# Side-chain replacements in a minibinder against Sm protein F

Target, eukaryotic Sm protein F: MSTFVPVNPTPFLHGLTGKPVMVKLKWGQEYKGFLVSVDSYMNLQLANTEEFVDGTSAGTLGEVLIRCNNVLYIRGIDEE

Starting binder: SSSEEKLKQAISYLKEEFKKVKSKEDVLKLFRQAVFFSKMFLFSKKDKEKIKKLMEEGFEEYKDKFGLKEEELEEFIDDLLEQ

Predicted complex (target, then binder):
């Protein structure tokens, strides 16, 4: 099992890479976007990202880099 | 279940990668990956304890060889178990 994401060698990420995800931060913010890549430090690159604070949209962003240590969890949106 | 299968794959992957460690940085990378798998696959508390034990075993195996600090392990364990 290999990934098609160039910077992520682990076989476990192919199920979410290239798909819409919701990323919950430890600090309360949520980011909805497409998971573009995960680097070797497990930092997440999202595209077409919308930020939510307390369930309310706080704006649309483009590309967002999220450091792994700030992540509480990540899930695919179609699993809600 | 899909979660149980992903846990088995993560544990198998991490065990194999710990055999290939050549530096402190390799150990810390594997700790980070272990924590990330838990966040991505939403492992249960019981399953996180299995990941924790694997990280502790890797730490004990390499701590003297690579000069690993207890604080470094503890930081990743806290992140792993954070709800």
């Amino acid at each position: 099992m290999s990934t098609f994401v160039p910077v992520n060698p682990t076989p476990f990420l192919h199920g979410l890479t290239g798909k819409p995800v919701m990323v919950k931060l430890k600090w309360g913010q949520e980011y909805k976007g497409f998971l573009v890549s995960v680097d070797s430090y497990m930092n997440l690159q999202l595209a077409n990202t919308e930020e939510f604070v307390d369930g309310t949209s706080a704006g649309t962003l483009g590309e967002v880099l999220i450091r792994c240590n700030n992540v509480l969890y990540i899930r695919g949106i179609d699993e809600e | 279940s899909s979660s149980e299968e992903k846990l088995k794959q993560a544990i198998s992957y991490l065990k194999e990668e710990f055999k290939k460690v050549k530096s402190k940085e390799d150990v810390l990378k594997l700790f980070r990956q272990a924590v990330f798998f838990s966040k991505m696959f939403l492992f249960s508390k019981k399953d996180k304890e299995k990941i924790k034990k694997l990280m502790e075993e890797g730490f004990e195996e390499y701590k003297d060889k690579f000069g690993l600090k207890e604080e470094e392990l503890e930081e990743f364990i806290d992140d792993l178990l954070e709800q």

All structures and outcomes described here were predicted by computation, and none was measured in a laboratory.

## 1. Mutant Q9I/R32H/D79E

The Q9I/R32H/D79E mutant was predicted to bind worse than the parent sequence, at this stage the starting binder. In the parent, Gln9 lay against target Phe12, Arg32 packed on target Tyr41 and Met42, and Asp79 formed a salt bridge with target Lys26. The mutant had no reliable pose, and the three effects could not be separated. It was discarded.

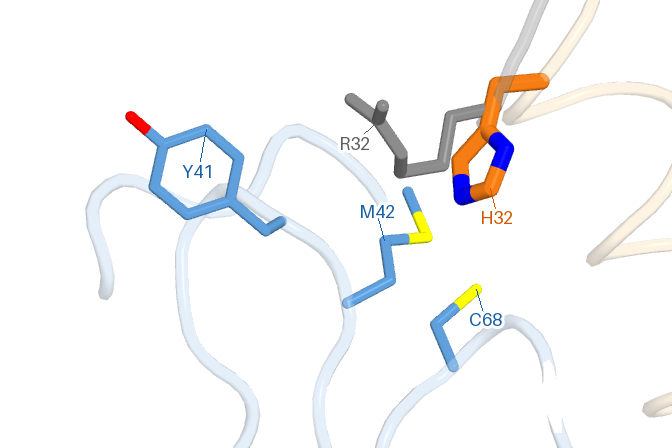
R32H beside target Tyr41, Met42 and Cys68, with the old side chain in gray, the new one in orange and target residues in blue. These views use one predicted model apiece and draw its polar contacts as dashes; the description keeps to bonds found in a majority of the models.

## 2. Mutant F37H

Changing the binder by F37H impaired predicted binding, and the parent sequence was retained. Phe37, in the binder's second helix, had packed on target Phe12, whereas the histidine mutant could not be placed with confidence. Histidine keeps a flat ring but is more polar, which may have suited this hydrophobic contact poorly.

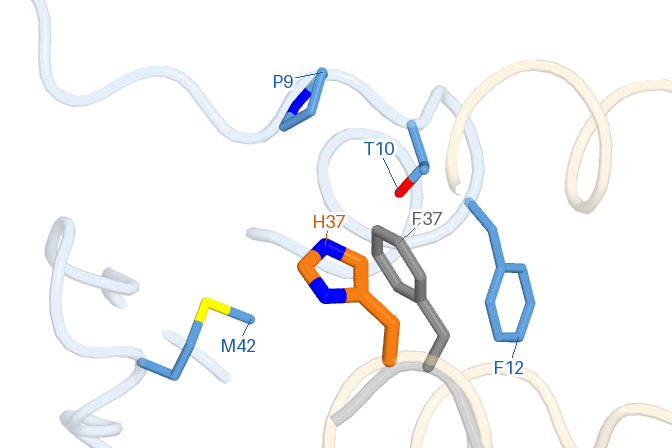
F37H with target Pro9, Thr10, Phe12 and Met42.

## 3. Mutant F41H

Swapping in F41H left a weaker predicted binder, which was set aside. Binder Phe41, one helical turn beyond Phe37, had also rested on target Phe12, and again no dependable pose emerged. Polar ring nitrogens are costly to bury without hydrogen-bond partners, a plausible explanation for both histidine results.

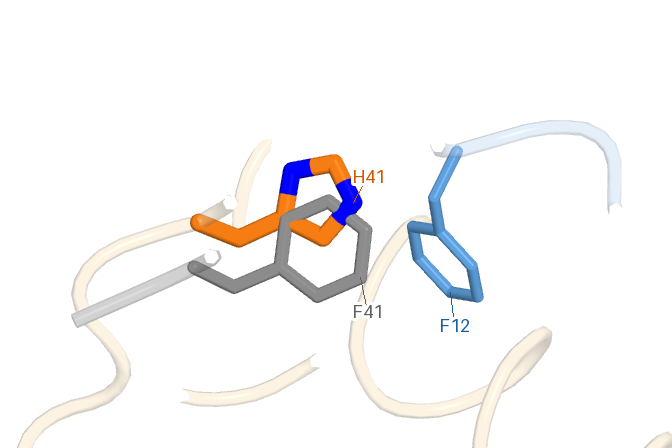
F41H beside target Phe12.

## 4. Mutant K39W

The K39W mutant probably bound worse, according to the prediction, and was rejected. Binder Lys39, in the second helix, had hydrogen-bonded to the backbone of target Cys68 and Val71, packed on Val71 and Leu72, and made a main-chain hydrogen bond with Ile74. Tryptophan removed a positive charge close to target Lys26, yet the pose became uncertain. Its rigid ring presumably could not reproduce the bonds made by lysine's amino group.

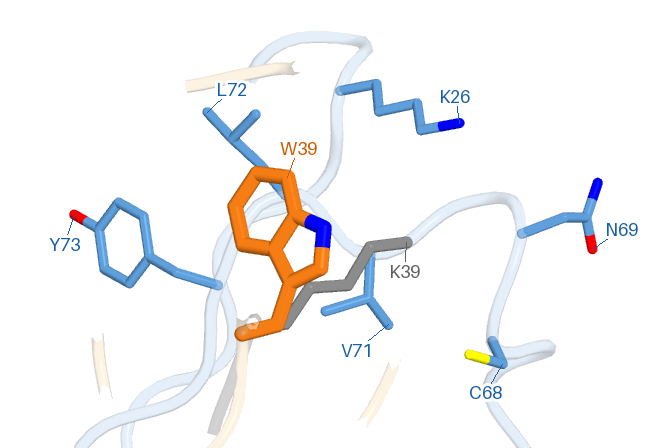
K39W overlaid on the parent's pose, with target Lys26, Cys68, Asn69, Val71, Leu72 and Tyr73.

## 5. Mutant E82F

The replacement E82F enhanced predicted binding. Glu82, in the binder's C-terminal loop, had packed on target Lys26 and formed a salt bridge with it. Phenylalanine gave up the bridge but kept the packing and also reached target Leu72. Elsewhere, binder Met40 gained contact with target Phe12, while binder Phe36 lost target Val38. A ring covering leucine and the hydrocarbon stem of lysine was apparently worth more than the ion pair. This mutant became the parent sequence.

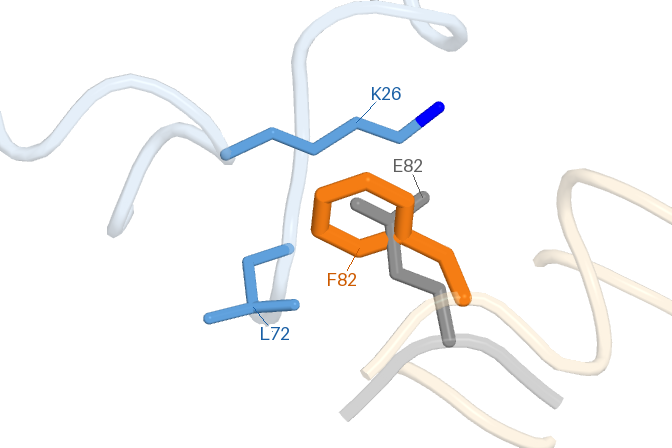
E82F with target Lys26 and Leu72.

## 6. Mutant L42I/F82E

Introducing L42I/F82E gave a binder expected to be weaker, and it was dropped. Binder Leu42, just past the second helix, had packed on target Tyr73, while F82E undid the preceding replacement. No convincing pose remained. Since the starting binder had formed a defined interface with Glu82, the β-branched isoleucine at position 42 probably contributed to the loss.

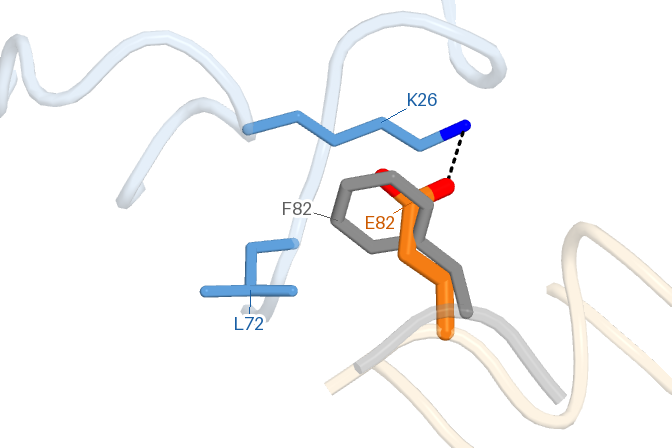
F82E with target Lys26 and Leu72.

## 7. Mutant F82L

The F82L mutant was modelled as binding worse, so Phe82 stayed in the binder. The ring had lain against target Lys26 and Leu72, but with leucine the complex was poorly defined. Hydrophobicity alone therefore seemed insufficient. Leucine offered neither the broad face of phenylalanine nor the charge of the original glutamate.

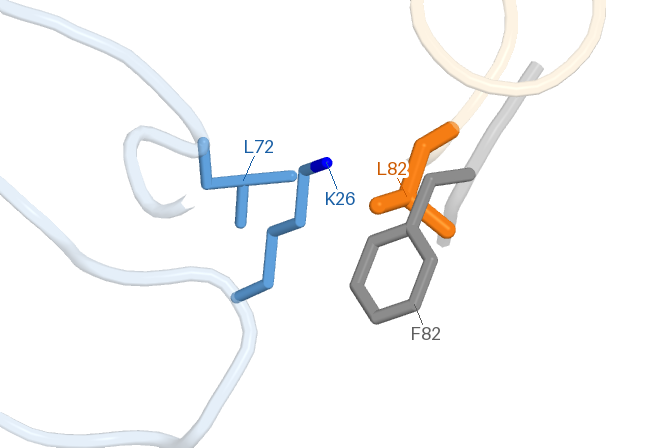
F82L with target Lys26 and Leu72.

## 8. Mutant Q33M/F36W

What followed from Q33M/F36W was a predicted impairment, and neither replacement was kept. Binder Gln33 had touched target Met42, and binder Phe36 had sat among target Leu13, Met42, Leu44, Cys68 and Ile74. The mutant lacked a trustworthy pose. Tryptophan may have been too large for that hydrophobic pocket, although the loss of the glutamine amide could also have mattered.

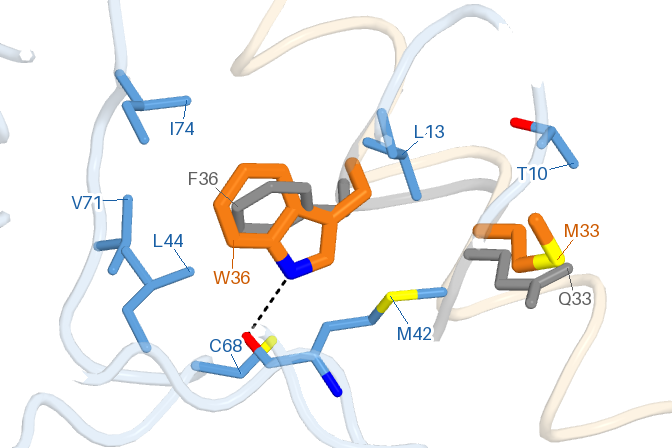
Q33M/F36W with target Thr10, Leu13, Met42, Leu44, Cys68, Val71 and Ile74.

## 9. Mutant E25A/F82I

With E25A/F82I swapped in, the binder was computed to be weaker, and the parent sequence stood. Binder Glu25 had only grazed target Tyr41, whereas Phe82 had packed on target Lys26 and Leu72. The pose was no longer secure. The result resembled that of F82L and was consistent with a poor fit for branched aliphatic side chains at position 82, though E25A was not tested alone.

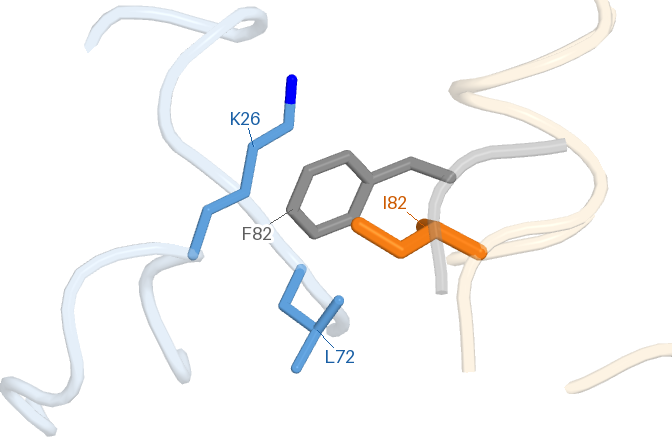
F82I with target Lys26 and Leu72.

## 10. Mutant A10E/K39M/L42V

The A10E/K39M/L42V mutant was predicted to bind far worse and was abandoned. Binder Ala10 had made no persistent contact, but Lys39 had bonded to the target backbone and Leu42 had packed on target Tyr73. No reliable pose was found. Methionine resembles lysine in shape but lacks its hydrogen-bonding tip, and valine has less reach than leucine. Either difference, or the new charge at position 10, could have contributed.

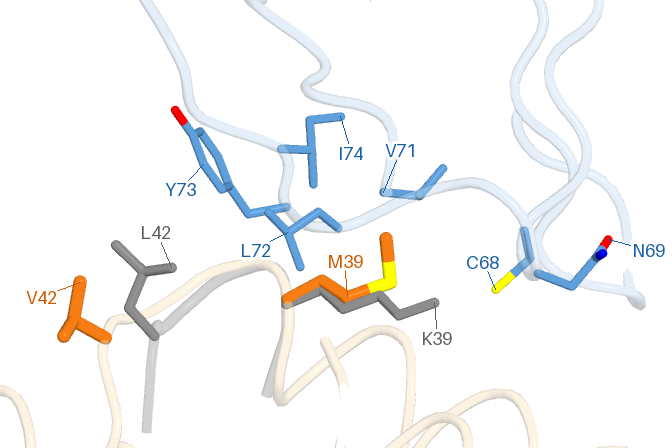
K39M and L42V overlaid on the parent's pose, with target Cys68, Asn69 and Val71 through Ile74.

## 11. Mutant A10I/S12V

Changing the binder by A10I/S12V enhanced predicted binding. Neither Ala10 nor Ser12, both in its first helix, had touched the target consistently. Ile10 now packed on target Phe12, while Val12 still had no steady partner, and binder Arg32 picked up contact with target Met42. The added hydrophobic packing by isoleucine was a likely explanation, although its effect was not isolated. Both replacements entered the parent sequence.

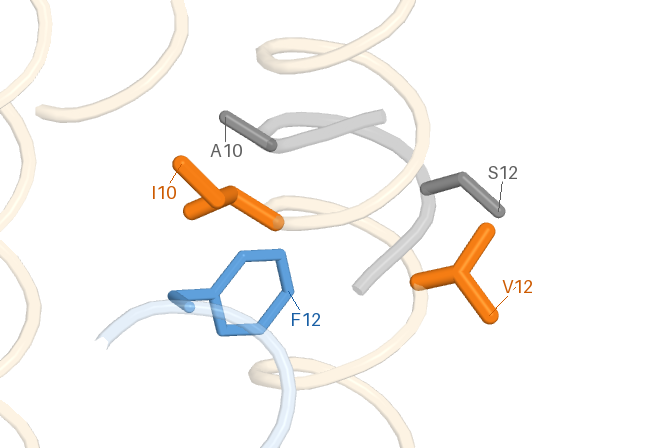
A10I/S12V with target Phe12.

## 12. Mutant E25P/K39F

Swapping in E25P/K39F left a much weaker predicted binder, which was not pursued. Binder Glu25 had made only marginal contact with target Tyr41, but proline can distort a helix. Phenylalanine, meanwhile, could not supply the side-chain hydrogen bonds from binder Lys39 to target Cys68 and Val71. The mutant had no well-defined pose, and both replacements were plausible causes.

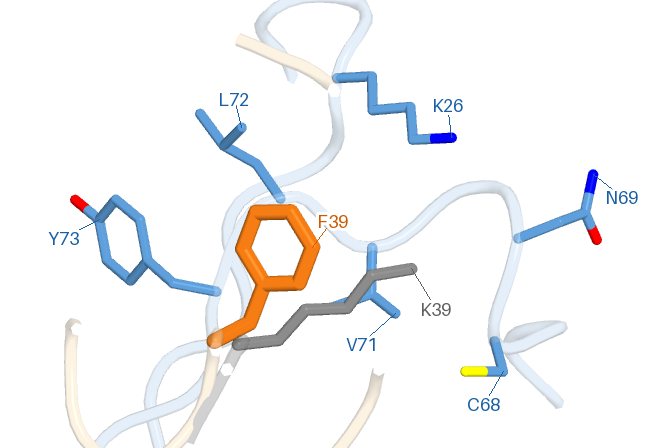
K39F overlaid on the parent's pose, with target Lys26, Cys68, Asn69, Val71, Leu72 and Tyr73.

## 13. Mutant E5I/K8L/M40L

The E5I/K8L/M40L mutant was expected to bind worse and was not adopted. Binder positions 5 and 8, in the first helix, made no steady contact before or after replacement. Binder Met40 had packed on target Phe12, Leu13, Leu16 and Ile74, but Leu40 retained only Leu16. Although binder Phe36 regained target Val38, the shorter reach of leucine seemed to cost packing in this pose, with no compensation from the first helix.

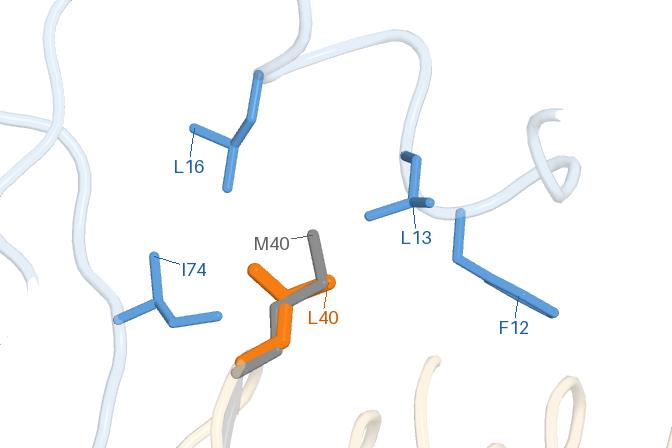
M40L with target Phe12, Leu13, Leu16 and Ile74.

## 14. Mutant Q9N/R32F/F41E

The replacements Q9N/R32F/F41E severely impaired predicted binding and were discarded. Binder Gln9 and Phe41 had both contacted target Phe12, and binder Arg32 had lain on target Tyr41 and Met42. The mutant could not be positioned reliably. A carboxylate beside target Phe12 would be unfavorable, in keeping with the F41H result, but the other replacements may have shared responsibility.

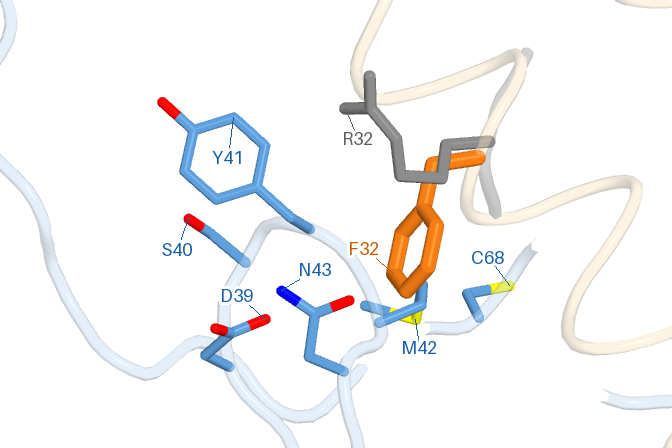
R32F overlaid on the parent's pose, with target Asp39 through Asn43 and Cys68.

## 15. Mutant Q33R/F41H/D79S

Introducing Q33R/F41H/D79S produced a far weaker binder in the prediction, so the parent sequence was unchanged. Binder Gln33 had brushed target Pro9 and Met42, Phe41 had packed on target Phe12, and Asp79 had paired with target Lys26. No credible pose resulted. F41H had already been unfavorable alone, and removing the salt bridge or adding a long, charged arginine may have compounded the effect.

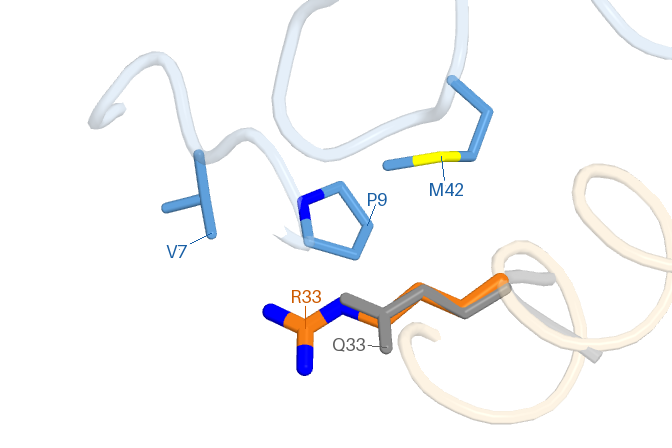
Q33R overlaid on the parent's pose, with target Val7, Pro9 and Met42.

## 16. Mutant I11L

The I11L mutant was predicted to bind about as well as the parent sequence, which was retained. Neither isoleucine nor leucine at this position in the binder's first helix made lasting contact with the target. Binder Met40 lost its contact with target Phe12 without evident cost. A conservative exchange away from the interface was apparently tolerated.

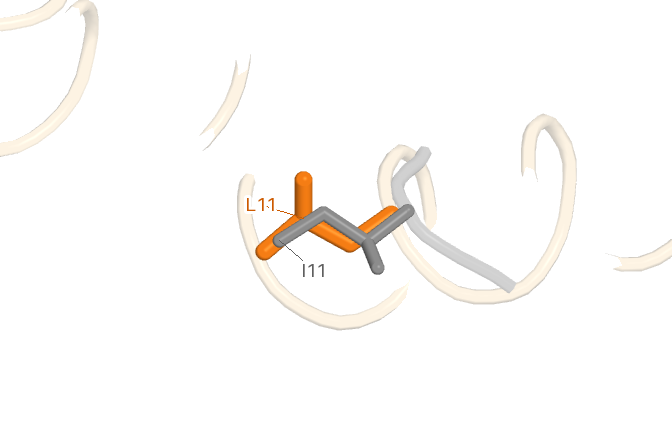
I11L, with no target residue near enough to be drawn.

## 17. Mutant K39T

Changing the binder by K39T greatly impaired predicted binding, and lysine was kept. Threonine is polar, but was probably too short to reach the backbone of target Cys68 and Val71, and the pose became indeterminate. Since both a small and a large side chain had now been unfavorable as single replacements, bulk alone was an unlikely explanation. The position seemed to need lysine's combination of length and a terminal amino group.

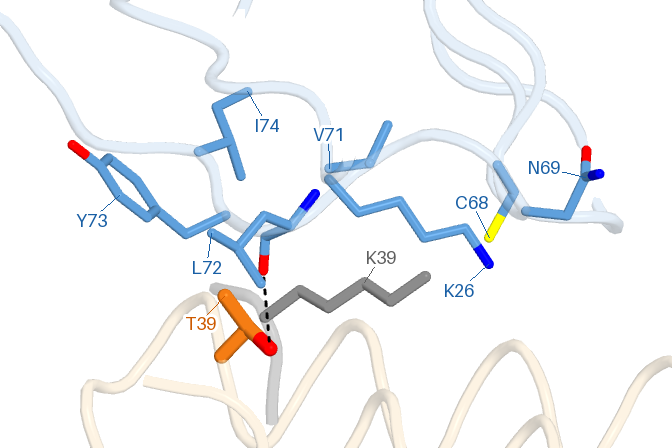
K39T with target Lys26, Cys68, Asn69 and Val71 through Ile74.

## 18. Mutant E5I/F37S/M40L

Swapping in E5I/F37S/M40L left a much stronger predicted binder, which became the parent sequence. The pose shifted. Binder Phe37 had packed on target Pro9 and Phe12, whereas Ser37 touched only Pro9. Binder Leu40 kept target Phe12 and Leu13 but gave up Leu16 and Ile74. In the first helix, Gln9, Ile10 and Tyr13 left target Phe12. Ile5, Lys8 and Gln9 now packed on target Phe4, with Gln9 also reaching target Val5.

E5I and M40L had also appeared in mutant 13, which differed in carrying Leu8 and Phe37. Serine, Lys8 or both therefore mattered in this setting. One interpretation was that removing the ring at position 37, which histidine had preserved, made room for the binder to settle against the target's N-terminal segment.

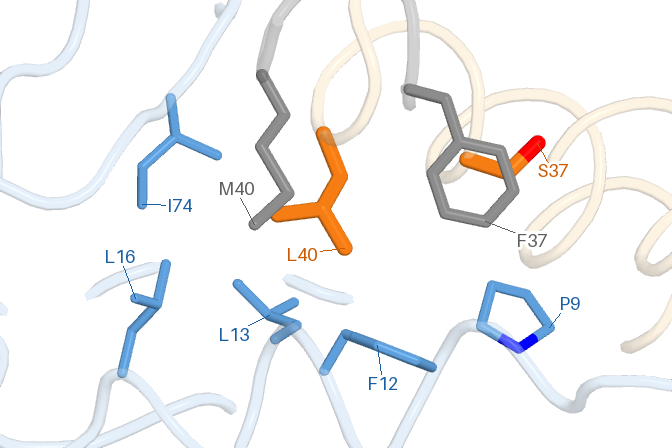
F37S and M40L with target Pro9, Phe12, Leu13, Leu16 and Ile74.

## 19. Mutant F36M

The F36M mutant was computed to bind about equally well and was not carried forward. Binder Phe36 had packed on target Leu13, Met42, Cys68 and Ile74, while methionine kept only Leu13 and Met42. The lost contacts carried no clear penalty, suggesting that a flexible hydrophobic side chain could serve in place of the ring.

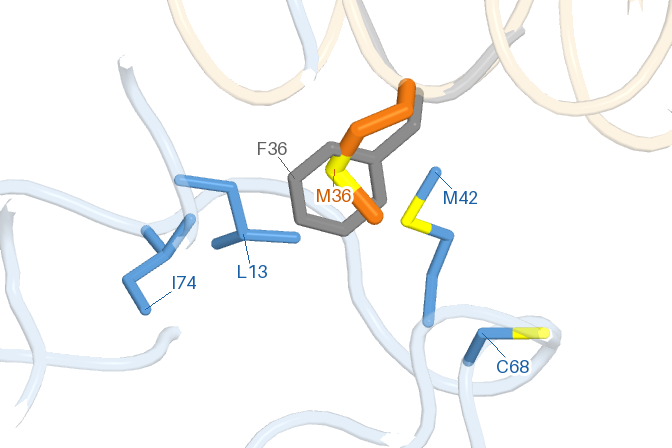
F36M with target Leu13, Met42, Cys68 and Ile74.

## The final design and what the target favored

Mutant 18 was the best design overall. It carried E5I, A10I, S12V, F37S, M40L and E82F, had a confidently modelled interface, and was predicted to bind far better than the starting binder.

Final binder: SSSEIKLKQIIVYLKEEFKKVKSKEDVLKLFRQAVFSSKLFLFSKKDKEKIKKLMEEGFEEYKDKFGLKEEELEEFIDDLLFQ

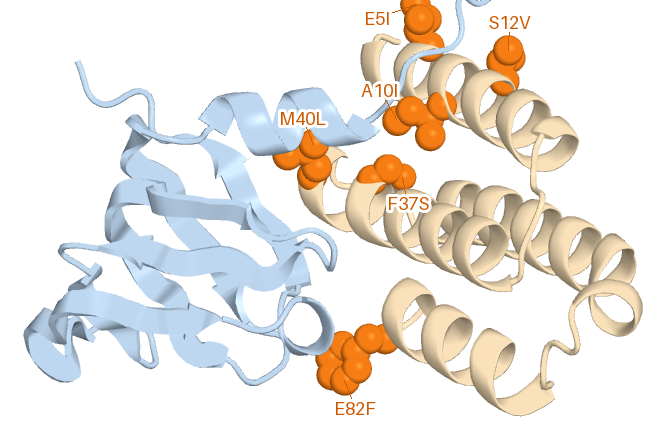
The final complex, with the target in pale blue, the binder in pale orange and side chains that differ from the start as orange spheres.

The predictions favored a hydrophobic center on the binder's second helix. Phenylalanine or methionine at position 36 covered target Leu13 and Met42, while Leu40 and Phe41 covered target Phe12. Binder Lys39, bonded to the backbone of target Cys68 and Val71, was preferred to every alternative tried, despite the nearby positive charge of target Lys26.

Around this center, binder Arg32 lay on target Tyr41, Leu42 on target Tyr73, and Gln33 hydrogen-bonded to target Asn8 and Thr10. Target Lys26 was met by an acid, Asp79, and an aromatic ring, Phe82, which also reached target Trp27.

The best pose also engaged the target's N-terminal segment. Binder Ile5 and Lys8 packed on target Phe4, Val12 and Glu16 on target Pro6, and Ile10 and the small Ser37 on target Pro9. Binder Gln9 made a main-chain hydrogen bond with target Val7, and Tyr13 bonded to target Asn8. This arrangement arose from a combination of replacements, so its parts might not transfer singly.

The predictions argued against replacing binder Lys39, placing histidine at position 37 or 41, and using branched aliphatic residues at position 82. More tentatively, because they were tested only in combination, they disfavored tryptophan at 36, a charge at 41, β-branching at 42 and proline within the second helix.